A binder for this site on GABA(A) receptor-associated protein had to solve a mixed chemical problem. Leucine, isoleucine and aromatic side chains lay among lysines, arginines and a few acids, so covering the nonpolar surface also meant accommodating charged neighbours that prefer water or a partner of opposite sign.

Target sequence: MKFLYKEEHPFEKRRCEGEKIRKKYPDRVPVIVEKAPKARIGDLDKKKYLVPSDLTVGQFYFLIRKRIHLRAEDALFFFVNNVIPPTSATMGQLYQEHHEEDFFLYIAYSDESVYGA

Starting design, a 94-residue minibinder: SLKKKRKLLKKIEKVAKKLVKKLKKALKKGASDDKVFDITKEYAKKFRKIIDDSGDEDALAMIINMVEKLAKEAGISKYTINYVIQILADFNFP

Every structure and every effect on binding described here was predicted by computation, and none was measured. In the starting model, binder helix 4 ran across target P52, L55, F62 and L63, and the loop after it reached target I21 and K48 through L50. Helix 3 faced target K24, Y25 and R28, while helix 2 met target F62 and K66. Each candidate carried one or more swaps in the binder and was compared with the running best from which it was made, initially the starting design.

L60→A made predicted binding weaker. The leucine, in helix 3, had only grazed target Y25, and the alanine variant could not be placed on the target with confidence. So slight a contact did not explain the loss, and L60 stayed.

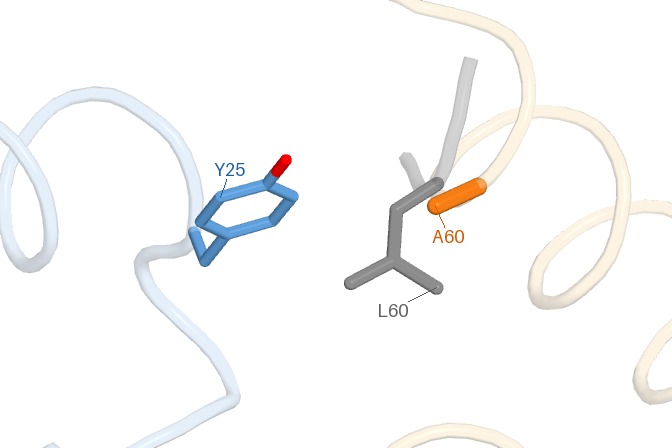
Binder swap L60→A beside target Y25, with the old side chain in gray, the new one in orange and the target residue in blue. Here and below, any dashes link polar atoms that lie close in one sampled model; the text counts only contacts that most of the models share.

D58→Q was a predicted regression from the running best. The aspartate, also in helix 3, had formed a salt bridge with target K24, which a neutral amide cannot do. The candidate gave no dependable bound structure, however, so the cause remained open, and the swap was dropped.

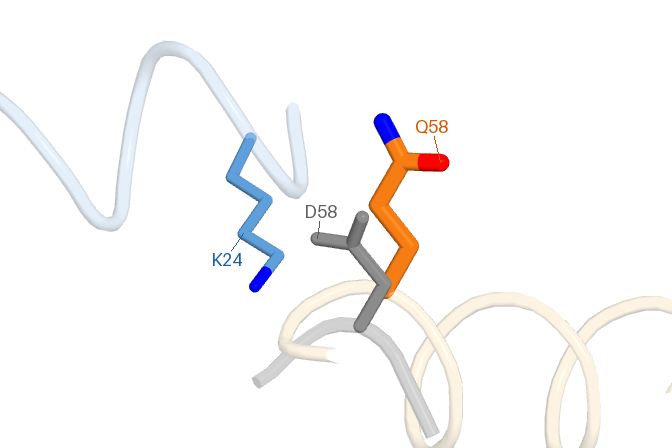
Binder swap D58→Q beside target K24.

With D34→N, A61→L and Y83→R made together, recognition of the target was expected to continue about unaltered. Binder D34 had paired with target K66, A61 had rested against target Y25, and Y83 had covered target F62 and L63. The new side chains could not be located reliably, leaving the tie unexplained, and the starting design remained the running best.

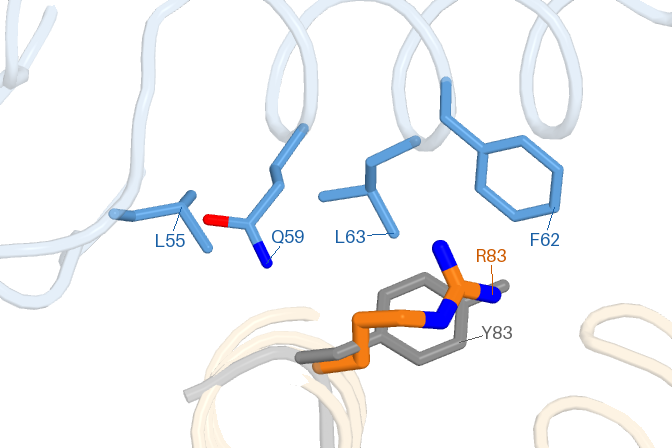
Binder swap Y83→R among target L55, Q59, F62 and L63.

L60→I, K78→R and Y79→S together weakened modelled binding. Binder L60 had skimmed target Y25, K78 had formed a salt bridge with target D54, and Y79 had met target Q59 through packing and a backbone hydrogen bond. Serine offers far less surface than an aromatic ring, which may have mattered, but the new pose was uncertain and no swap was isolated. None was kept.

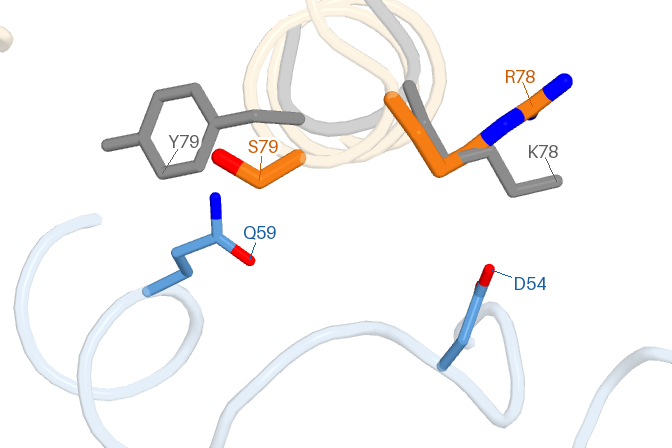
Binder swaps Y79→S and K78→R near target D54 and Q59.

The candidate carrying F37→Y and F91→L was computed to fall behind the running best. Binder F37, in helix 2, had lain against target K66, while F91, in helix 4, had just reached target R67. Without a trustworthy pose, the added hydroxyl and the lost ring could not be assessed, and both phenylalanines were retained.

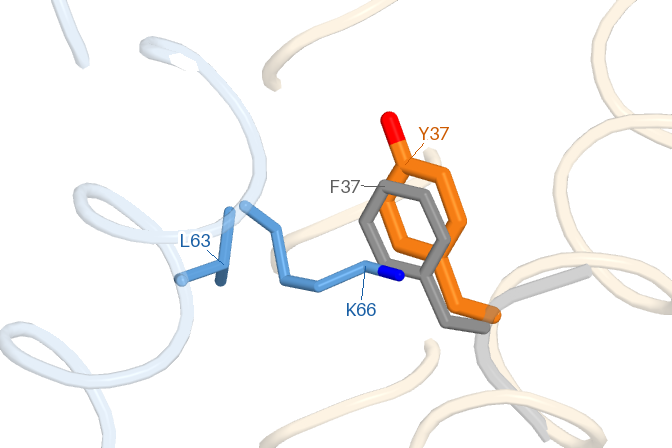
Binder swap F37→Y near target L63 and K66.

When Q86→A was made, predicted recognition of the target improved greatly. The glutamine had projected from helix 4 against target V51, P52, L55 and L63, whereas alanine touched only L55. Binder N82 now met target P52 and D54, and binder D38 paired with target K66, although binder Y83 lost target L63. A polar amide is costly to bury among nonpolar groups, and a methyl group probably relieved that cost while letting the helix settle. This candidate became the running best.

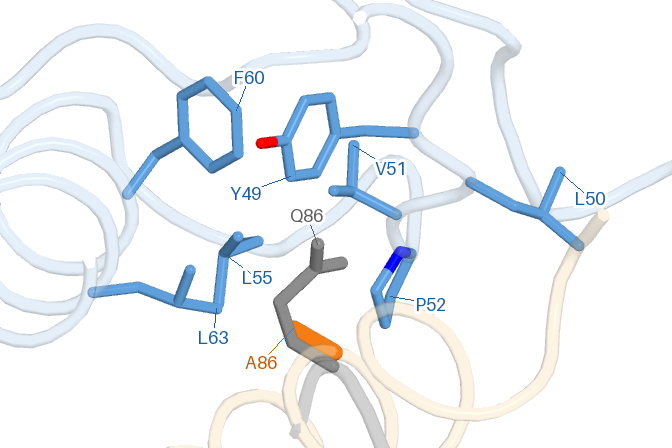
Binder swap Q86→A among target residues including V51, P52, L55 and L63.

I87→L made computed binding weaker. The leucine, in helix 4, lay more fully against target L63 than isoleucine had, but binder D38 lost its salt bridge to target K66 and binder F91 left target R67. Moving the branch point of the side chain may have improved one local fit at the expense of the surrounding interface. I87 was retained.

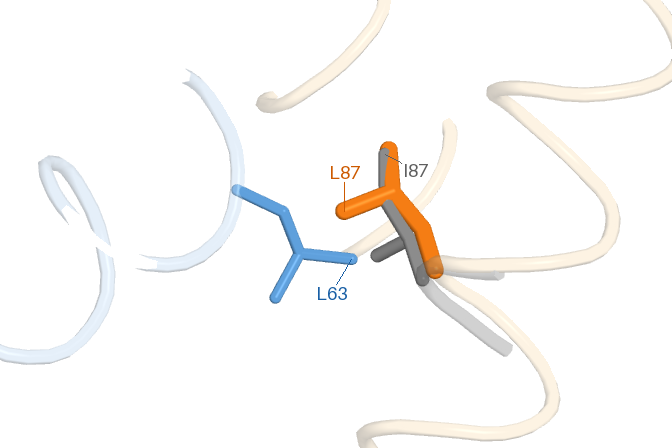
Binder swap I87→L beside target L63.

D34→E with E68→K amounted to a modelled regression from the running best. Binder E34 kept the salt bridge to target K66, though without the packing that aspartate had supplied. In helix 3, E68 had paired with target R28, whereas K68 paired with target D27 and brought a positive charge close to that arginine. Repulsion was a plausible cause, but the swaps were not separated, and both were discarded.

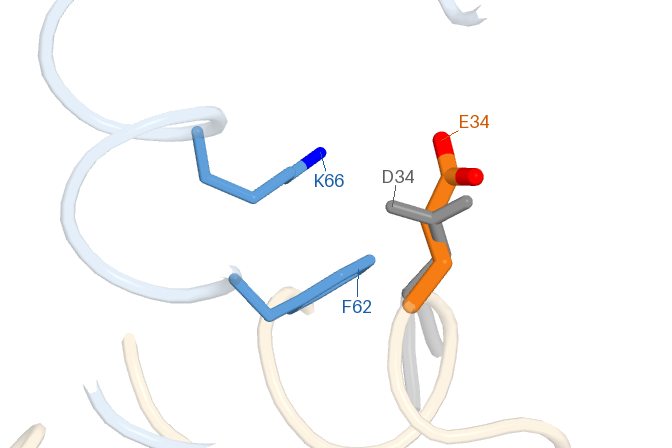
Binder swap D34→E near target F62 and K66.

Once I64→M, F91→L and F93→I were introduced, predicted recognition deteriorated sharply. Binder F93 had spread its ring across target I21, K48, Y49 and L50 and made a backbone hydrogen bond to target K46; isoleucine reached only K48 and L50. Binder L91 gave up packing on target R67 and made a backbone bond to K46, while M64 touched target Y25 as well as R28. Elsewhere, binder N82 came away from target D54 and L55. Loss of the broad aromatic contact at position 93 was a likely contributor, though not an isolated one, and the running best stood.

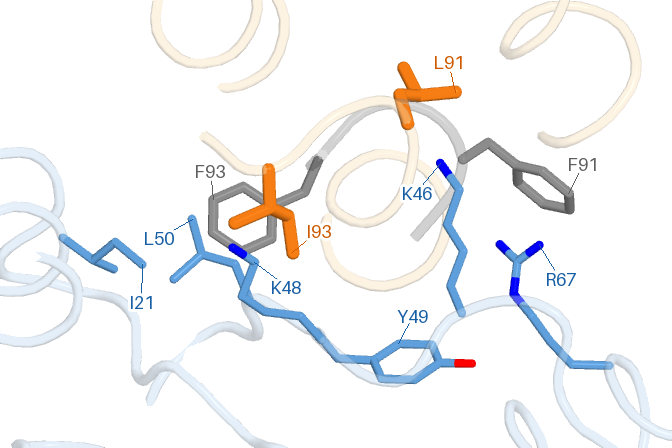
Binder swaps F93→I and F91→L among target I21, K46, K48, Y49, L50 and R67.

I64→H left predicted binding about the same. Isoleucine had leaned from helix 3 onto target R28, and histidine only brushed it, suggesting that this packing contributed little. The swap was not carried forward.

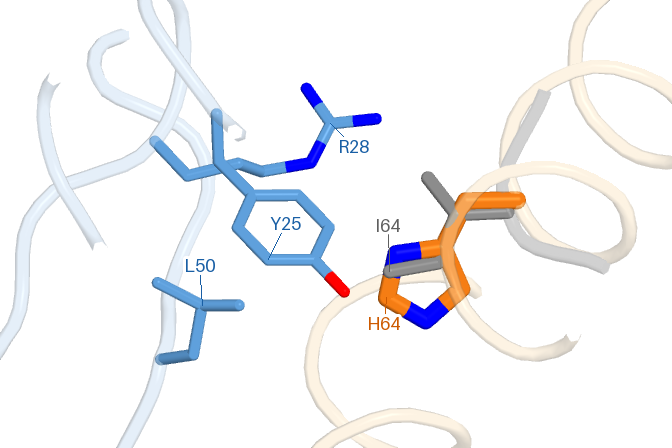
Binder swap I64→H near target Y25, R28 and L50.

K78→R brought essentially no computed change from the running best. The lysine in helix 4 had both packed and paired with target D54, while arginine scarcely reached it. That salt bridge appeared dispensable, perhaps because water competes well for such charges. K78 stayed.

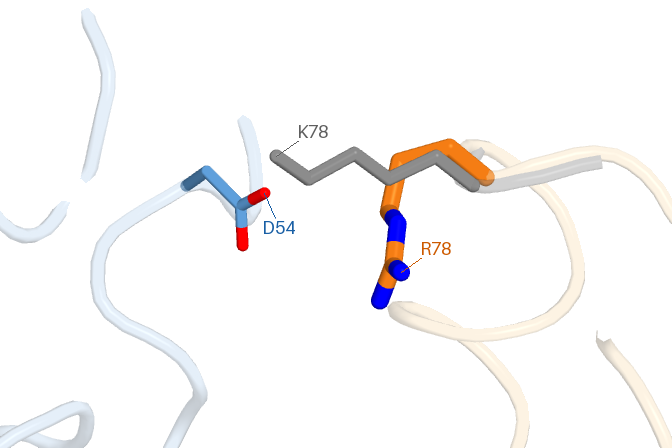
Binder swap K78→R beside target D54.

With I85→L and D90→M in helix 4, recognition of the target was predicted to improve. Binder D90 had formed salt bridges with target K46 and R67. Methionine gave these up, still lay against target Y49 and R67, and made its backbone hydrogen bond to R67 instead of K46. Binder L85 touched target P52 more lightly than isoleucine had. Meanwhile binder F37, Y83 and I87 all closed onto target L63, although binder D38 and F91 lost their respective contacts with target K66 and R67. Better nonpolar burial seemed to outweigh the lost ion pairs, and the two swaps entered the running best together.

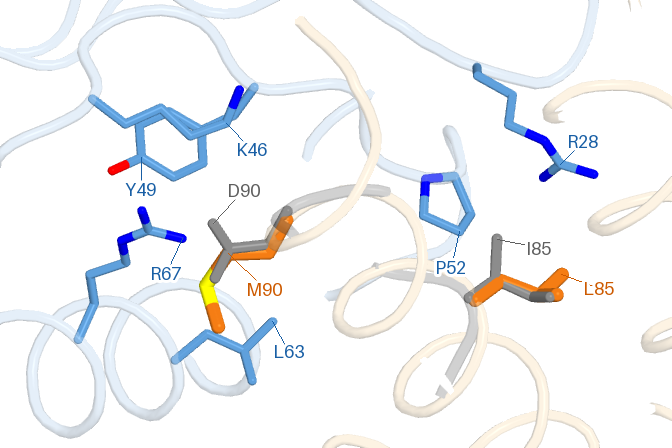
Binder swaps D90→M and I85→L among target R28, K46, Y49, P52, L63 and R67.

Y79→W, Y83→L and P94→N together made modelled binding stronger. In helix 4, W79 preserved the packing and backbone hydrogen bond with target Q59, and L83 still covered target F62 and L63. The terminal N94 lost proline's backbone bond to target K48 and made only glancing contacts, while binder F37 gained target F62. A larger ring at 79 or a more compact side chain at 83 may have fitted this target helix better, but the contacts did not single out a cause. All three swaps were carried forward.

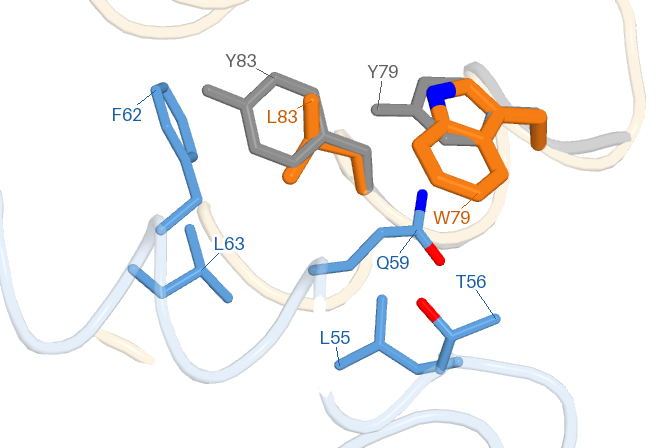
Binder swaps Y83→L and Y79→W among target L55, T56, Q59, F62 and L63.

D34→H was predicted to be about level with the running best. In place of aspartate's salt bridge to target K66, histidine hydrogen-bonded to that lysine and lay against both it and target F62. The new contacts may have compensated for the lost charge pair. D34 remained.

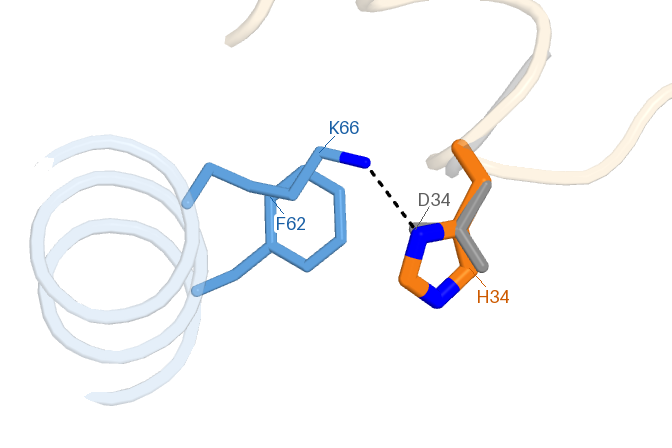
Binder swap D34→H near target F62 and K66.

When L60→R, M90→Q and F93→V were combined, computed recognition deteriorated severely. Binder R60, like leucine, hardly met target Y25, and Q90 kept methionine's partners while adding packing and a hydrogen bond with target L63. Binder V93, however, held no lasting contact with the target. The tail rearranged, with binder N92 bonding to target K46 and N94 meeting target L50, which binder A89 had left. Valine was probably too small to replace the ring, although the more polar side chains at 60 and 90 could also have contributed. The candidate was set aside.

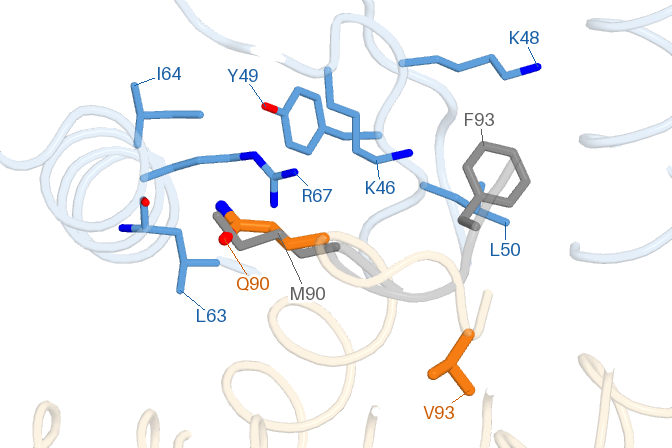
Binder swaps M90→Q and F93→V among target residues including K46, K48, Y49, L50, L63 and R67.

E57→W made no appreciable difference to predicted binding. This loop position reached target K24 through a backbone hydrogen bond both before and after, which probably explained its tolerance of so different a side chain. E57 was retained.

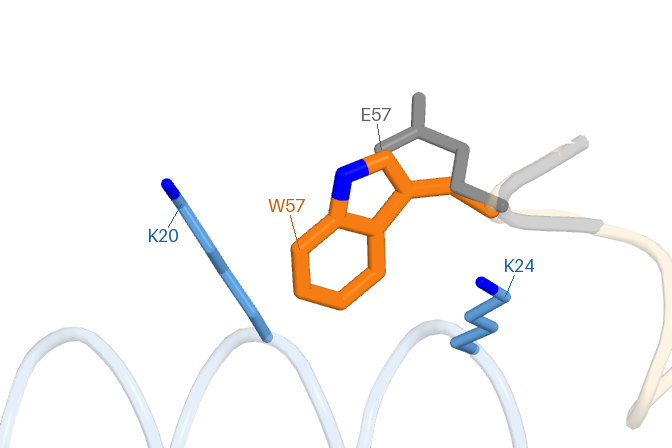
Binder swap E57→W near target K20 and K24.

D33→L with E57→D gave little modelled change from the running best. Binder L33, in helix 2, rested on target F62 as aspartate had, and D57 maintained the backbone bond to target K24. The more hydrophobic side chain found no new partner, and neither swap was adopted.

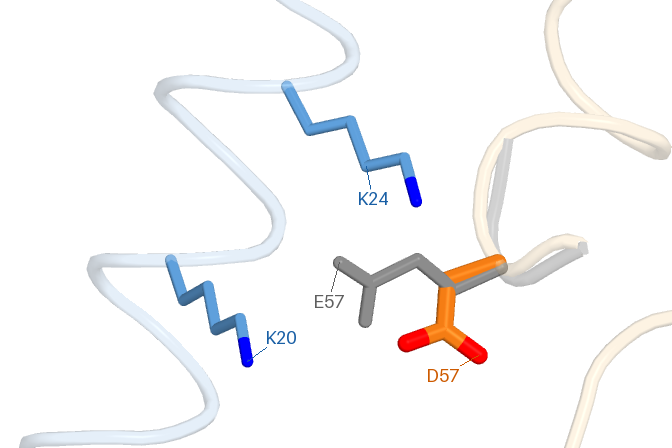
Binder swap E57→D near target K20 and K24.

With A86→G and A89→E in helix 4, recognition was expected to continue much as before. Binder G86 lost alanine's contact with target L55 and merely skimmed target P52 and L63. Position 89 moved from target L50 to target P52 and R28, where the glutamate formed a salt bridge, while binder I64 and E68 lost their contacts with that arginine. The target's R28 had apparently exchanged one acidic partner for another, and the running best was unchanged.

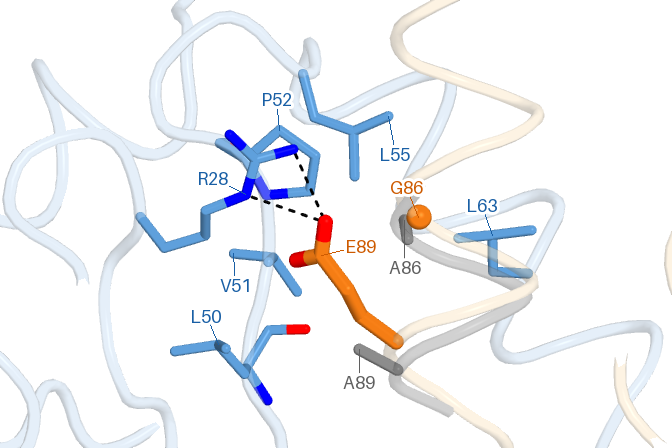
Binder swaps A89→E and A86→G among target R28, L50, V51, P52, L55 and L63.

D58→S left computed binding roughly as it was. Serine gave up the salt bridge and made only faint contact with target K24. The pair therefore seemed unnecessary in this background, and its loss alone was an unconvincing explanation for the earlier D58→Q result. D58 stayed.

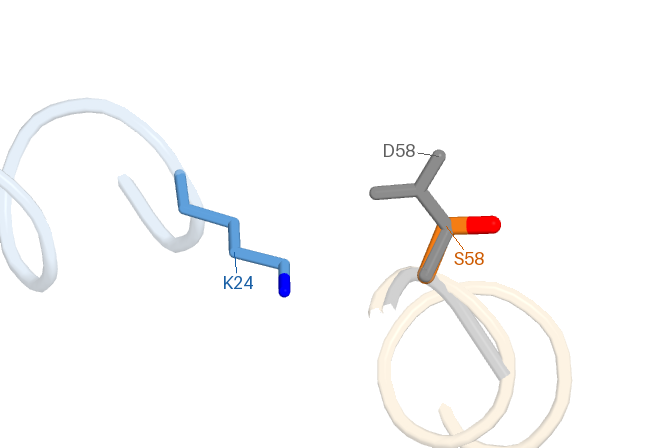
Binder swap D58→S beside target K24.

The best design overall carried Y79→W, Y83→L, I85→L, Q86→A, D90→M and P94→N. It was predicted to bind far better than the starting design, and its interface was modelled with confidence.

Final sequence: SLKKKRKLLKKIEKVAKKLVKKLKKALKKGASDDKVFDITKEYAKKFRKIIDDSGDEDALAMIINMVEKLAKEAGISKWTINLVLAILAMFNFN

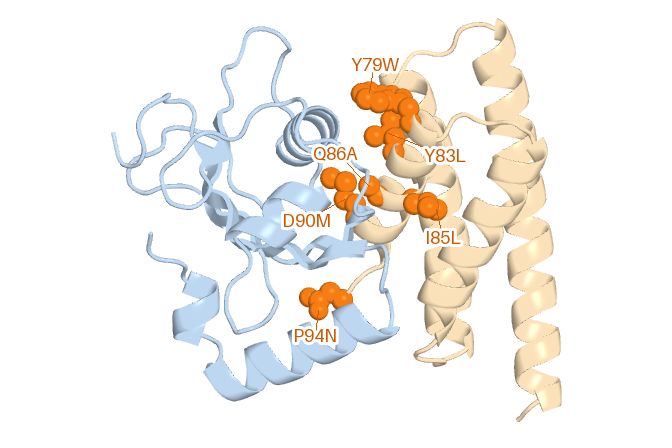
The whole final complex, with the target in pale blue, the binder in pale orange and the side chains that differ from the start as orange spheres.

Taken together, the predictions favored an interface carried by a largely nonpolar face of helix 4 and the loop after it. The clearest preference was for a small side chain at binder position 86, where alanine facing target L55 far outperformed glutamine. Around it they favored isoleucine over leucine at 87 against target L63 and, on the evidence of grouped swaps only, tryptophan at 79 against target Q59, leucine at 83 against target F62 and L63, and methionine at 90 against target Y49 and R67. Binder F37 completed the cover over target F62 and L63. They also favored keeping phenylalanine at 93 across target I21, K48, Y49 and L50, since both candidates that included a smaller aliphatic residue there fared far worse.

The flanks were more permissive. Salt bridges from binder positions 34, 58 and 78 could each be given up with little predicted effect, and positions 33, 57 and 64 tolerated quite different side chains. The predictions argued against shortening binder L60 to alanine, placing glutamine at 58 or burying a polar amide at 86 and, with less certainty, against a positive charge at 68 beside target R28 or the removal of the aromatic ring at 93.